Q: An arginine on a helix of the major strawberry allergen Fra a 1.07 lies amid the site for an 85-residue minibinder. How does the binder meet it?

The target sequence: MGVFTYETEFTSVIPPPRLYKAFVLDTDNLIPKIAPQAVKSTELVQGDGGVGTIKKIHLGEGSEYSYVKHQIDGLDKDNFVYNYSIIEGDAIGDKVEKISYEIKLVASPSGGSIIKSTSHYHCKGEVEIKEEHVKAGKERAAGLFKIIENYLLGNPDAYN

The starting binder: GRLTREEIEELFDAALEERARELERVDDPALADSVYFYVALEAALLRQEAARGGVDLEEIDRYLDERFARFRRAAREVAERLRRR

A model of the two together, with the target as the first chain:
């Protein structure tokens, strides 16, 4: 069993407190509202939103649509830290047991945020993660931050 | 600028055509599922353009949802076929 670790950074023009409110604290309401084709709804299947909470995120309606489950591993509002794991979903199975993320928002010298992300792929047996899978994950995260940033720029009173 | 409903629909249809060609070339079931998510992100950006332009979001969502559901089913079928190999 191997753990494969990747580090990446994204940038946003939105400062960390505002970005953290949207991306982390209110994400379950925000994302279905601004990207209903990507996420239909989120429900808490365990916990109250704190560490140890398990969310079921519905990617569509009906039994033919998939879901993912996230577990919240860490929250620190004062330091803009959000850690979570993907514990169920299409990416999880006989090859990948879990994918965990450690995310921190840091103030950019230019006035926005640097989003530091570390991912850990917990693979079963001798399985190794292919480069194209890591690239796809990075592109999905970048796209998600882009739709949030675009919403916040177009709605200057939101999450201040 | 501001986009009309027709322009938004055309941009989305073009994005779907490009992603459908990508789906035909995919050789990994997990990546087939990922093509669907890229379409969803593009839809979200176009939906935000619709809101800025005063386009009726219920109408544009109906357009997006119908085509997106079809694309998602196609991507799922590709992923299942690849898993059976």
């Amino acid at each position: 069993m191997g753990v494969f670790t990747y580090e990446t950074e994204f940038t946003s023009v939105i400062p960390p407190p505002r970005l953290y409110k949207a991306f982390v604290l209110d994400t379950d309401n925000l994302i279905p509202k601004i990207a209903p084709q990507a996420v239909k709804s989120t429900e808490l299947v365990q916990g109250d939103g704190g560490v140890g909470t398990i969310k079921k995120i519905h990617l569509g309606e009906g039994s033919e649509y998939s879901y993912v489950k996230h577990q919240i591993d860490g929250l620190d509002k004062d330091n803009f830290v959000y850690n979570y794991s993907i514990i169920e979903g299409d990416a999880i199975g006989d090859k990948v047991e879990k994918i965990s993320y450690e995310i921190k928002l840091v103030a950019s010298p230019s006035g926005g945020s640097i989003i530091k992300s570390t991912s850990h792929y917990h693979c079963k047996g001798e399985v190794e993660i292919k480069e194209e899978h890591v690239k796809a994950g990075k592109e999905r995260a970048a796209g998600l931050f882009k739709i949030i940033e675009n919403y916040l720029l177009g709605n200057p009173d939101a999450y201040n | 600028g501001r986009l009309t409903r027709e322009e938004i629909e055309e941009l989305f249809d073009a994005a779907l055509e490009e992603r459908a060609r990508e789906l035909e070339r995919v050789d990994d079931p997990a990546l087939a599922d990922s093509v669907y998510f890229y379409v969803a992100l593009e839809a979200a950006l176009l939906r935000q353009e619709a809101a800025r332009g005063g386009v009726d979001l219920e109408e544009i969502d109906r357009y997006l949802d119908e085509r997106f559901a079809r694309f998602r089913r196609a991507a799922r079928e590709v992923a299942e076929r690849l898993r059976r190999r």

A: The binder's second helix lies across that residue, Arg140, hydrogen bonding to it through Ser34 and resting Phe37 and Tyr38 against it. All structures and outcomes here are computed predictions rather than measurements, and real binding may differ.

Q: The first round mutates the binder with Tyr38Met. True or false: it outperforms the starting design.

A: True, it is predicted to bind better, and it becomes the baseline. Tyrosine lies against target Glu139 and Arg140 and hydrogen bonds to Glu139. Methionine gives up the bond but touches both residues. A flexible, nonpolar chain may fit their side-chain stems better than a rigid ring does, though contacts also shift elsewhere.

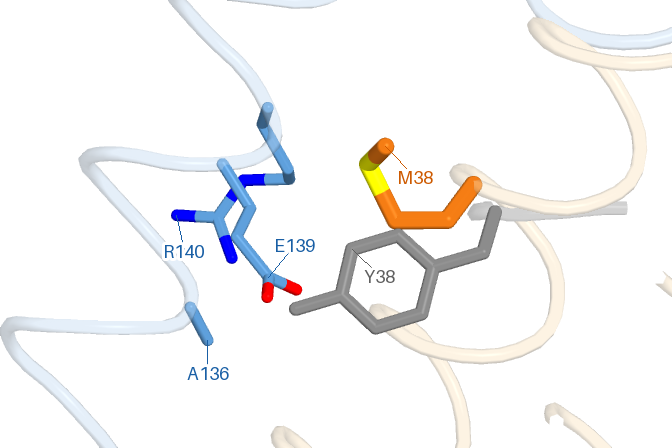
Tyr38Met beside target Ala136, Glu139 and Arg140, with the old side chain gray, the new one orange and target residues blue. In every panel, a dashed line is a polar contact in that particular model; the text follows the consensus of the predictions, so the two can differ.

Q: Ala30Gln + Leu45Tyr: good idea or bad idea for binding?

A: Good idea: predicted affinity rises, and both mutations are kept. Early in helix 2, Gln30 retains alanine's contacts with target Asp90 and Ala91 and also reaches His133. Farther along, Tyr45 leans on target Lys146 and Asn150, as leucine does. Longer reach at either position could help, but the pair shares the credit.

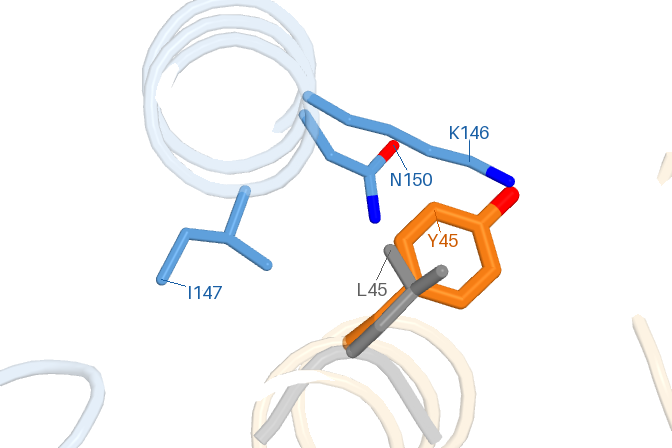
Leu45Tyr with target Lys146, Ile147 and Asn150.

Q: Is Glu24Asp + Tyr45Phe worse at binding than the baseline?

A: No, they are comparable in the prediction, so the baseline stays. Binder position 24, in helix 1, makes no lasting contact with either side chain. Phe45 meets target Lys146 and Asn150 just as tyrosine does, which suggests the hydroxyl contributes little.

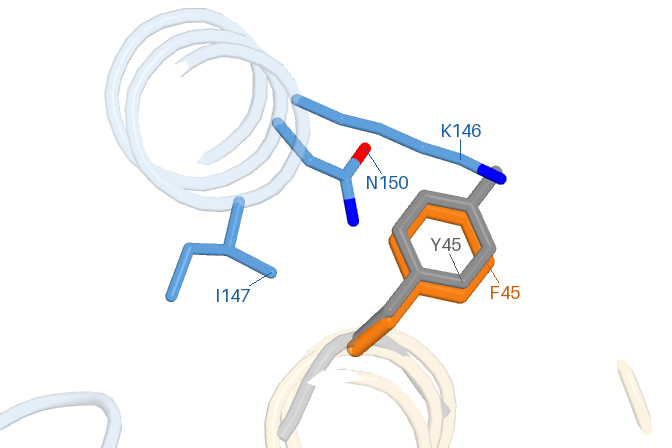
Tyr45Phe next to target Lys146, Ile147 and Asn150.

Q: Is Tyr36Leu + Arg52Gln a gain or a loss for binding?

A: A predicted gain, and both join the baseline. Tyr36, in helix 2, hydrogen bonds to the backbone of target Gln37 and covers Gly60 and Glu61, whereas leucine sits against target Gly62. Nearby, binder Asp33 gains contact with target Ser63 and a bond to the Glu64 backbone, despite nearing that residue's negative charge.

Gln52 keeps arginine's bond to the backbone of target Asn150, loses the one to its side chain, and touches Gly154. A smaller residue at binder position 36 may let the helix settle against the target's glycine-rich loop, although neither mutation is tested alone.

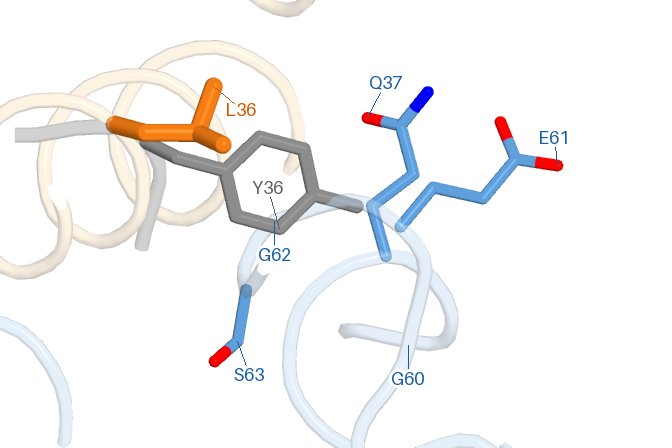
Tyr36Leu with target Gln37 and the loop from Gly60 to Ser63.

Q: Will Phe37Trp let the binder engage the target more strongly?

A: No, about as strongly, by prediction, and phenylalanine stays. Both rings contact target Ala38 and Arg140, and both residues form a main-chain hydrogen bond with target Gly62. Tryptophan adds a bond to the target's Ala38 backbone and reaches Leu144. There seems to be room for the larger ring, but the extra contacts bring no evident benefit.

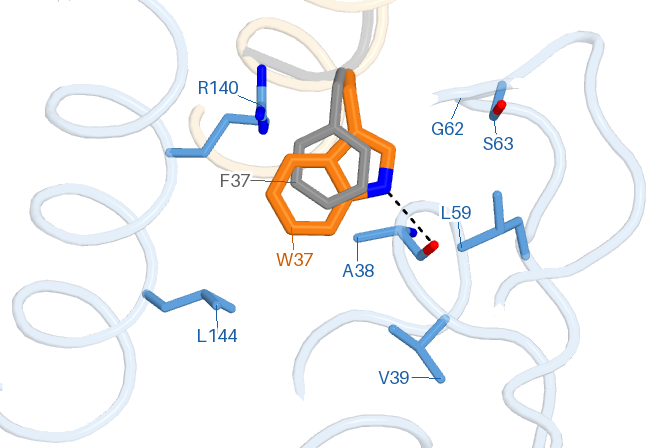
Phe37Trp among target residues including Ala38, Gly62, Arg140 and Leu144.

Q: True or false: Glu49Thr + Phe68Lys would outperform the baseline.

A: False, the two are expected to tie, so neither mutation is kept. Thr49, in helix 2, preserves glutamate's hydrogen bond to target Asn150. In helix 3, Phe68 spans target Gln37, Glu61 and Gly62, while lysine contacts only Gln37 and hydrogen bonds to it. The new bond may offset the lost packing.

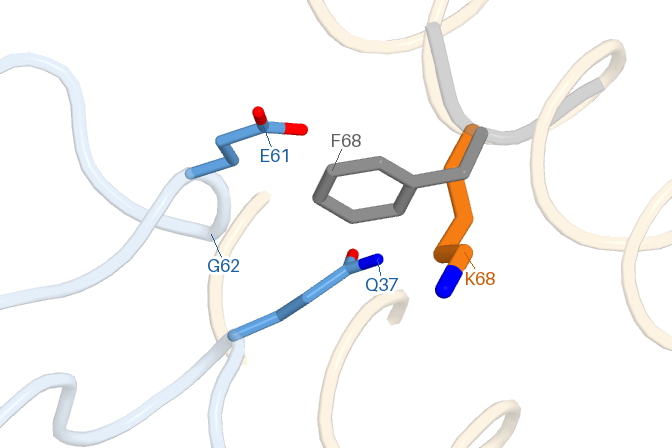
Phe68Lys near target Gln37, Glu61 and Gly62.

Q: Does Leu36Gln bind worse than the baseline?

A: No, modelled binding is comparable, and leucine remains. Glutamine still touches target Gly62 and adds hydrogen bonds to Glu64 and to the backbone of Glu61 and Gly62. Polar groups must shed water to form such bonds, which may be why they yield no net gain.

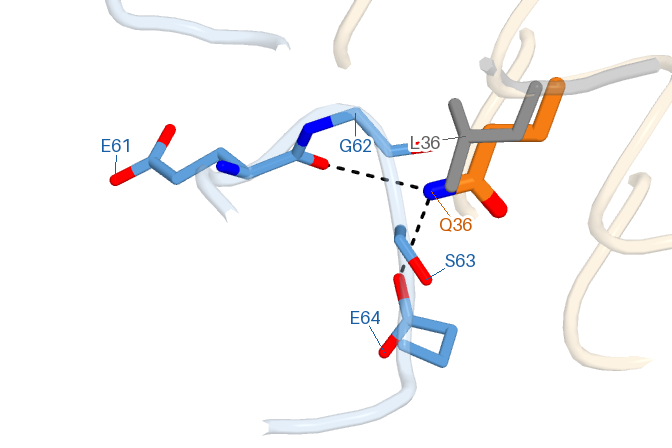
Leu36Gln alongside the target loop from Glu61 to Glu64.

Q: Would you call Met38Arg + Phe68His a gain or a loss?

A: Seemingly neither: the prediction is a wash, and the baseline holds. Arg38 forms a salt bridge with target Glu139 but lacks methionine's contact with Arg140. His68 hydrogen bonds to target Gln37 and stays against it and Glu61, losing Gly62. Each mutation trades some packing for a polar interaction, though opposing effects could also be cancelling.

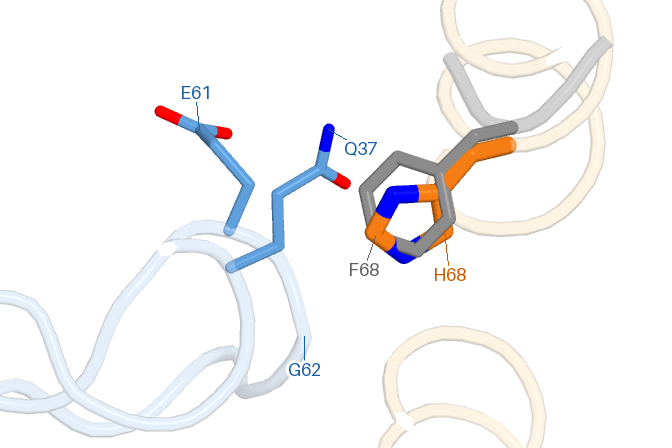
Phe68His with target Gln37, Glu61 and Gly62.

Q: Will Leu36Phe + Glu66Ala make the binder hold on more strongly?

A: No, less strongly in the prediction, and both are dropped. Binder position 66, in helix 3, has no stable contact before or after. Phe36 touches target Gly62 as leucine does, but binder Asp33 loses its hold on target Ser63, and binder Gln30 loses its bond to the target's Asp90 backbone. A ring here may crowd the loop, consistent with the earlier gain when tyrosine is replaced. An indirect effect of Glu66Ala remains possible.

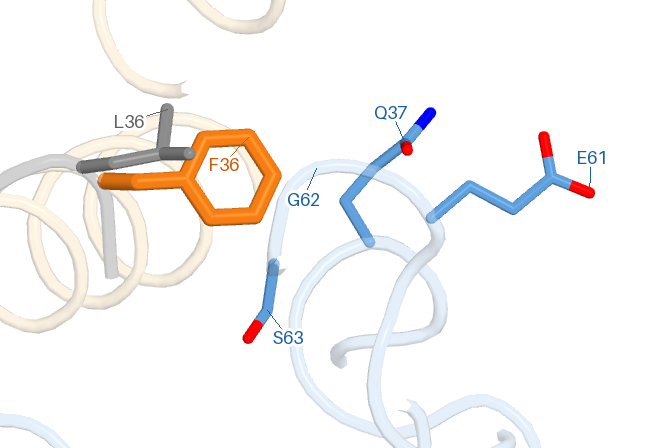
Leu36Phe beside target Gln37, Glu61, Gly62 and Ser63.

Q: How about Glu22Leu, good idea or bad?

A: Neither, really. Computed binding holds steady, and glutamate stays. Glu22, in helix 1, sits near the similarly charged target Glu139, while leucine finds no consistent partner. Removing that repulsion might seem helpful, but it is perhaps weak or screened by water.

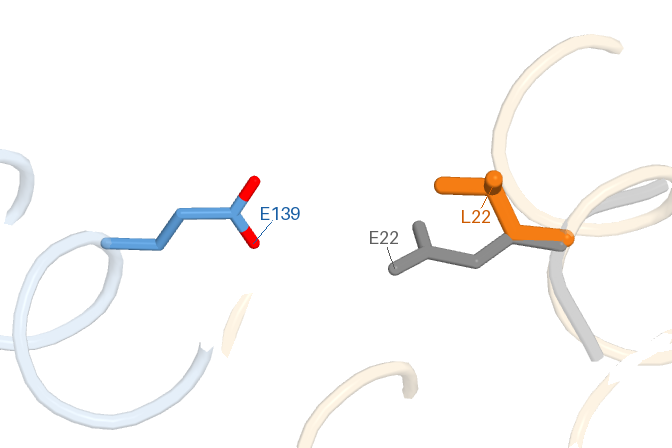
Glu22Leu and target Glu139.

Q: True or false: Gln30Val + Asp33His beats the baseline.

A: False, it is predicted to bind less well and is set aside. In the baseline, Gln30 hydrogen bonds to target Tyr65 and the Asp90 backbone, and touches Gly93. Binder Asp33 bonds to target Ser63 and the Glu64 backbone, and lies against Tyr65. Valine and histidine each merely rest on target Ala91, and binder Phe37 loses its main-chain bond to target Gly62. Losing this polar network probably explains the decline, though the two mutations cannot be separated.

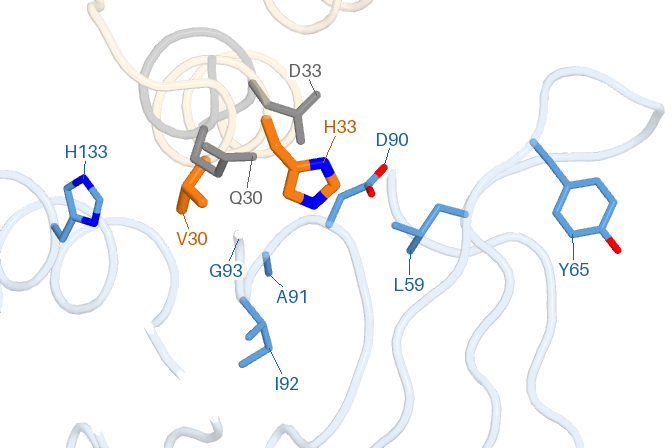
Gln30Val + Asp33His among target residues including Tyr65, Asp90, Ala91 and Gly93.

Q: Is Leu31Arg + Arg72Ser a worse binder than the baseline?

A: No, their predicted binding is similar, and the baseline is unchanged. Arg31, in helix 2, lies against target Glu132 and His133 as leucine does, without forming a salt bridge. In helix 3, Arg72 contacts target Glu61 and bonds to its backbone, whereas serine only grazes it. That bond appears dispensable, at least in this pairing.

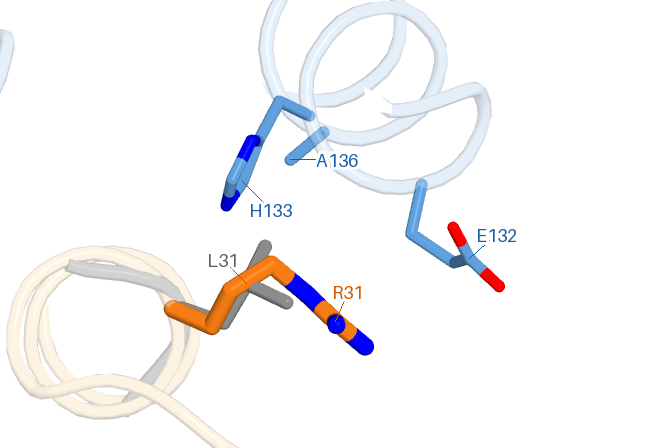
Leu31Arg near target Glu132, His133 and Ala136.

Q: In your view, is Leu31Gln + Gln52Tyr a gain or a loss?

A: Neither, as modelled, so it is not carried forward. Gln31 keeps leucine's contact with target His133 but not with Glu132. Tyr52 gives up the bond to the target's Asn150 backbone, lies over Asn150 and Gly154, and hydrogen bonds to Asn155. These positions, toward opposite ends of helix 2, seem to accept varied side chains.

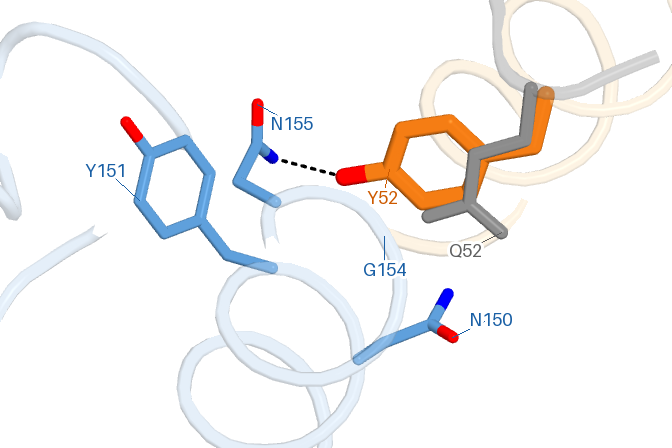
Gln52Tyr with target Asn150, Tyr151, Gly154 and Asn155.

Q: Will Gln48Thr let the binder engage more strongly?

A: No, the expected strength is about the same, and glutamine is retained. Gln48, in helix 2, touches target Ile147, Asn150 and Tyr151, bonding to Asn150 and the Ile147 backbone. The shorter threonine just rests on Asn150. The contacts do not explain why this costs nothing apparent.

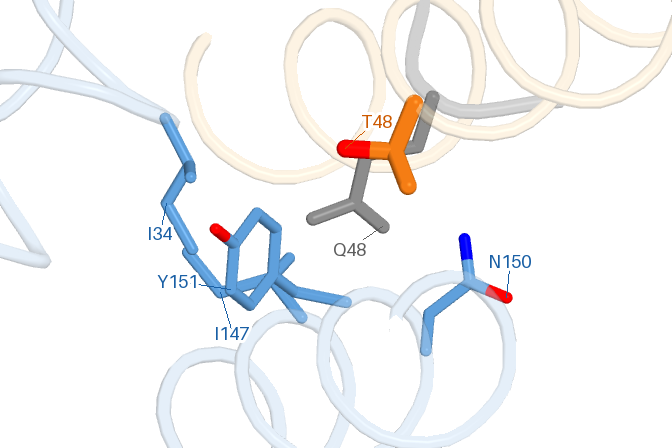
Gln48Thr beside target Ile34, Ile147, Asn150 and Tyr151.

Q: Which design comes out best overall?

A: The one carrying Ala30Gln + Tyr36Leu + Tyr38Met + Leu45Tyr + Arg52Gln, all in helix 2. It is predicted to bind far better than the start, and its interface is modelled with confidence.

Its sequence: GRLTREEIEELFDAALEERARELERVDDPQLADSVLFMVALEAAYLRQEAAQGGVDLEEIDRYLDERFARFRRAAREVAERLRRR

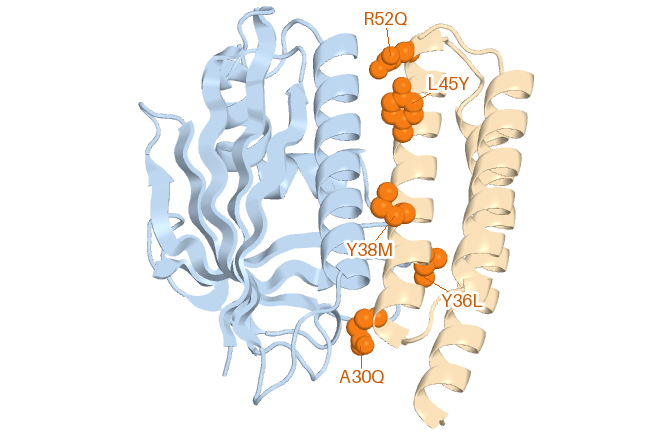
The whole final complex, with the target pale blue, the binder pale orange and side chains that differ from the start as orange spheres.

Q: What does this target want from a binder?

A: The predictions favor a helix that runs along the target's Arg140 helix while fitting closely against the loop from Glu61 to Tyr65. At its core, binder position 37 suits an aromatic ring, either phenylalanine or tryptophan. At 38, methionine over tyrosine is the only gain traced to a single mutation, and arginine, also flexible, appears tolerated. Binder Ser34, Leu41 and Ala44 line the interface too, but their alternatives are untested.

Near the loop, the predictions favor hydrogen-bonding side chains such as the binder's Gln30 and Asp33, with leucine or glutamine at 36. Toward target Asn150, tyrosine or phenylalanine serves at binder position 45, and glutamine or tyrosine at 52. Binder positions 31, 48, 49, 68 and 72 look permissive, and an added hydrogen bond or salt bridge does not reliably raise predicted affinity. The choices to avoid, inferred from paired mutations, are an aromatic ring at 36 and replacements that break the polar network at 30 and 33.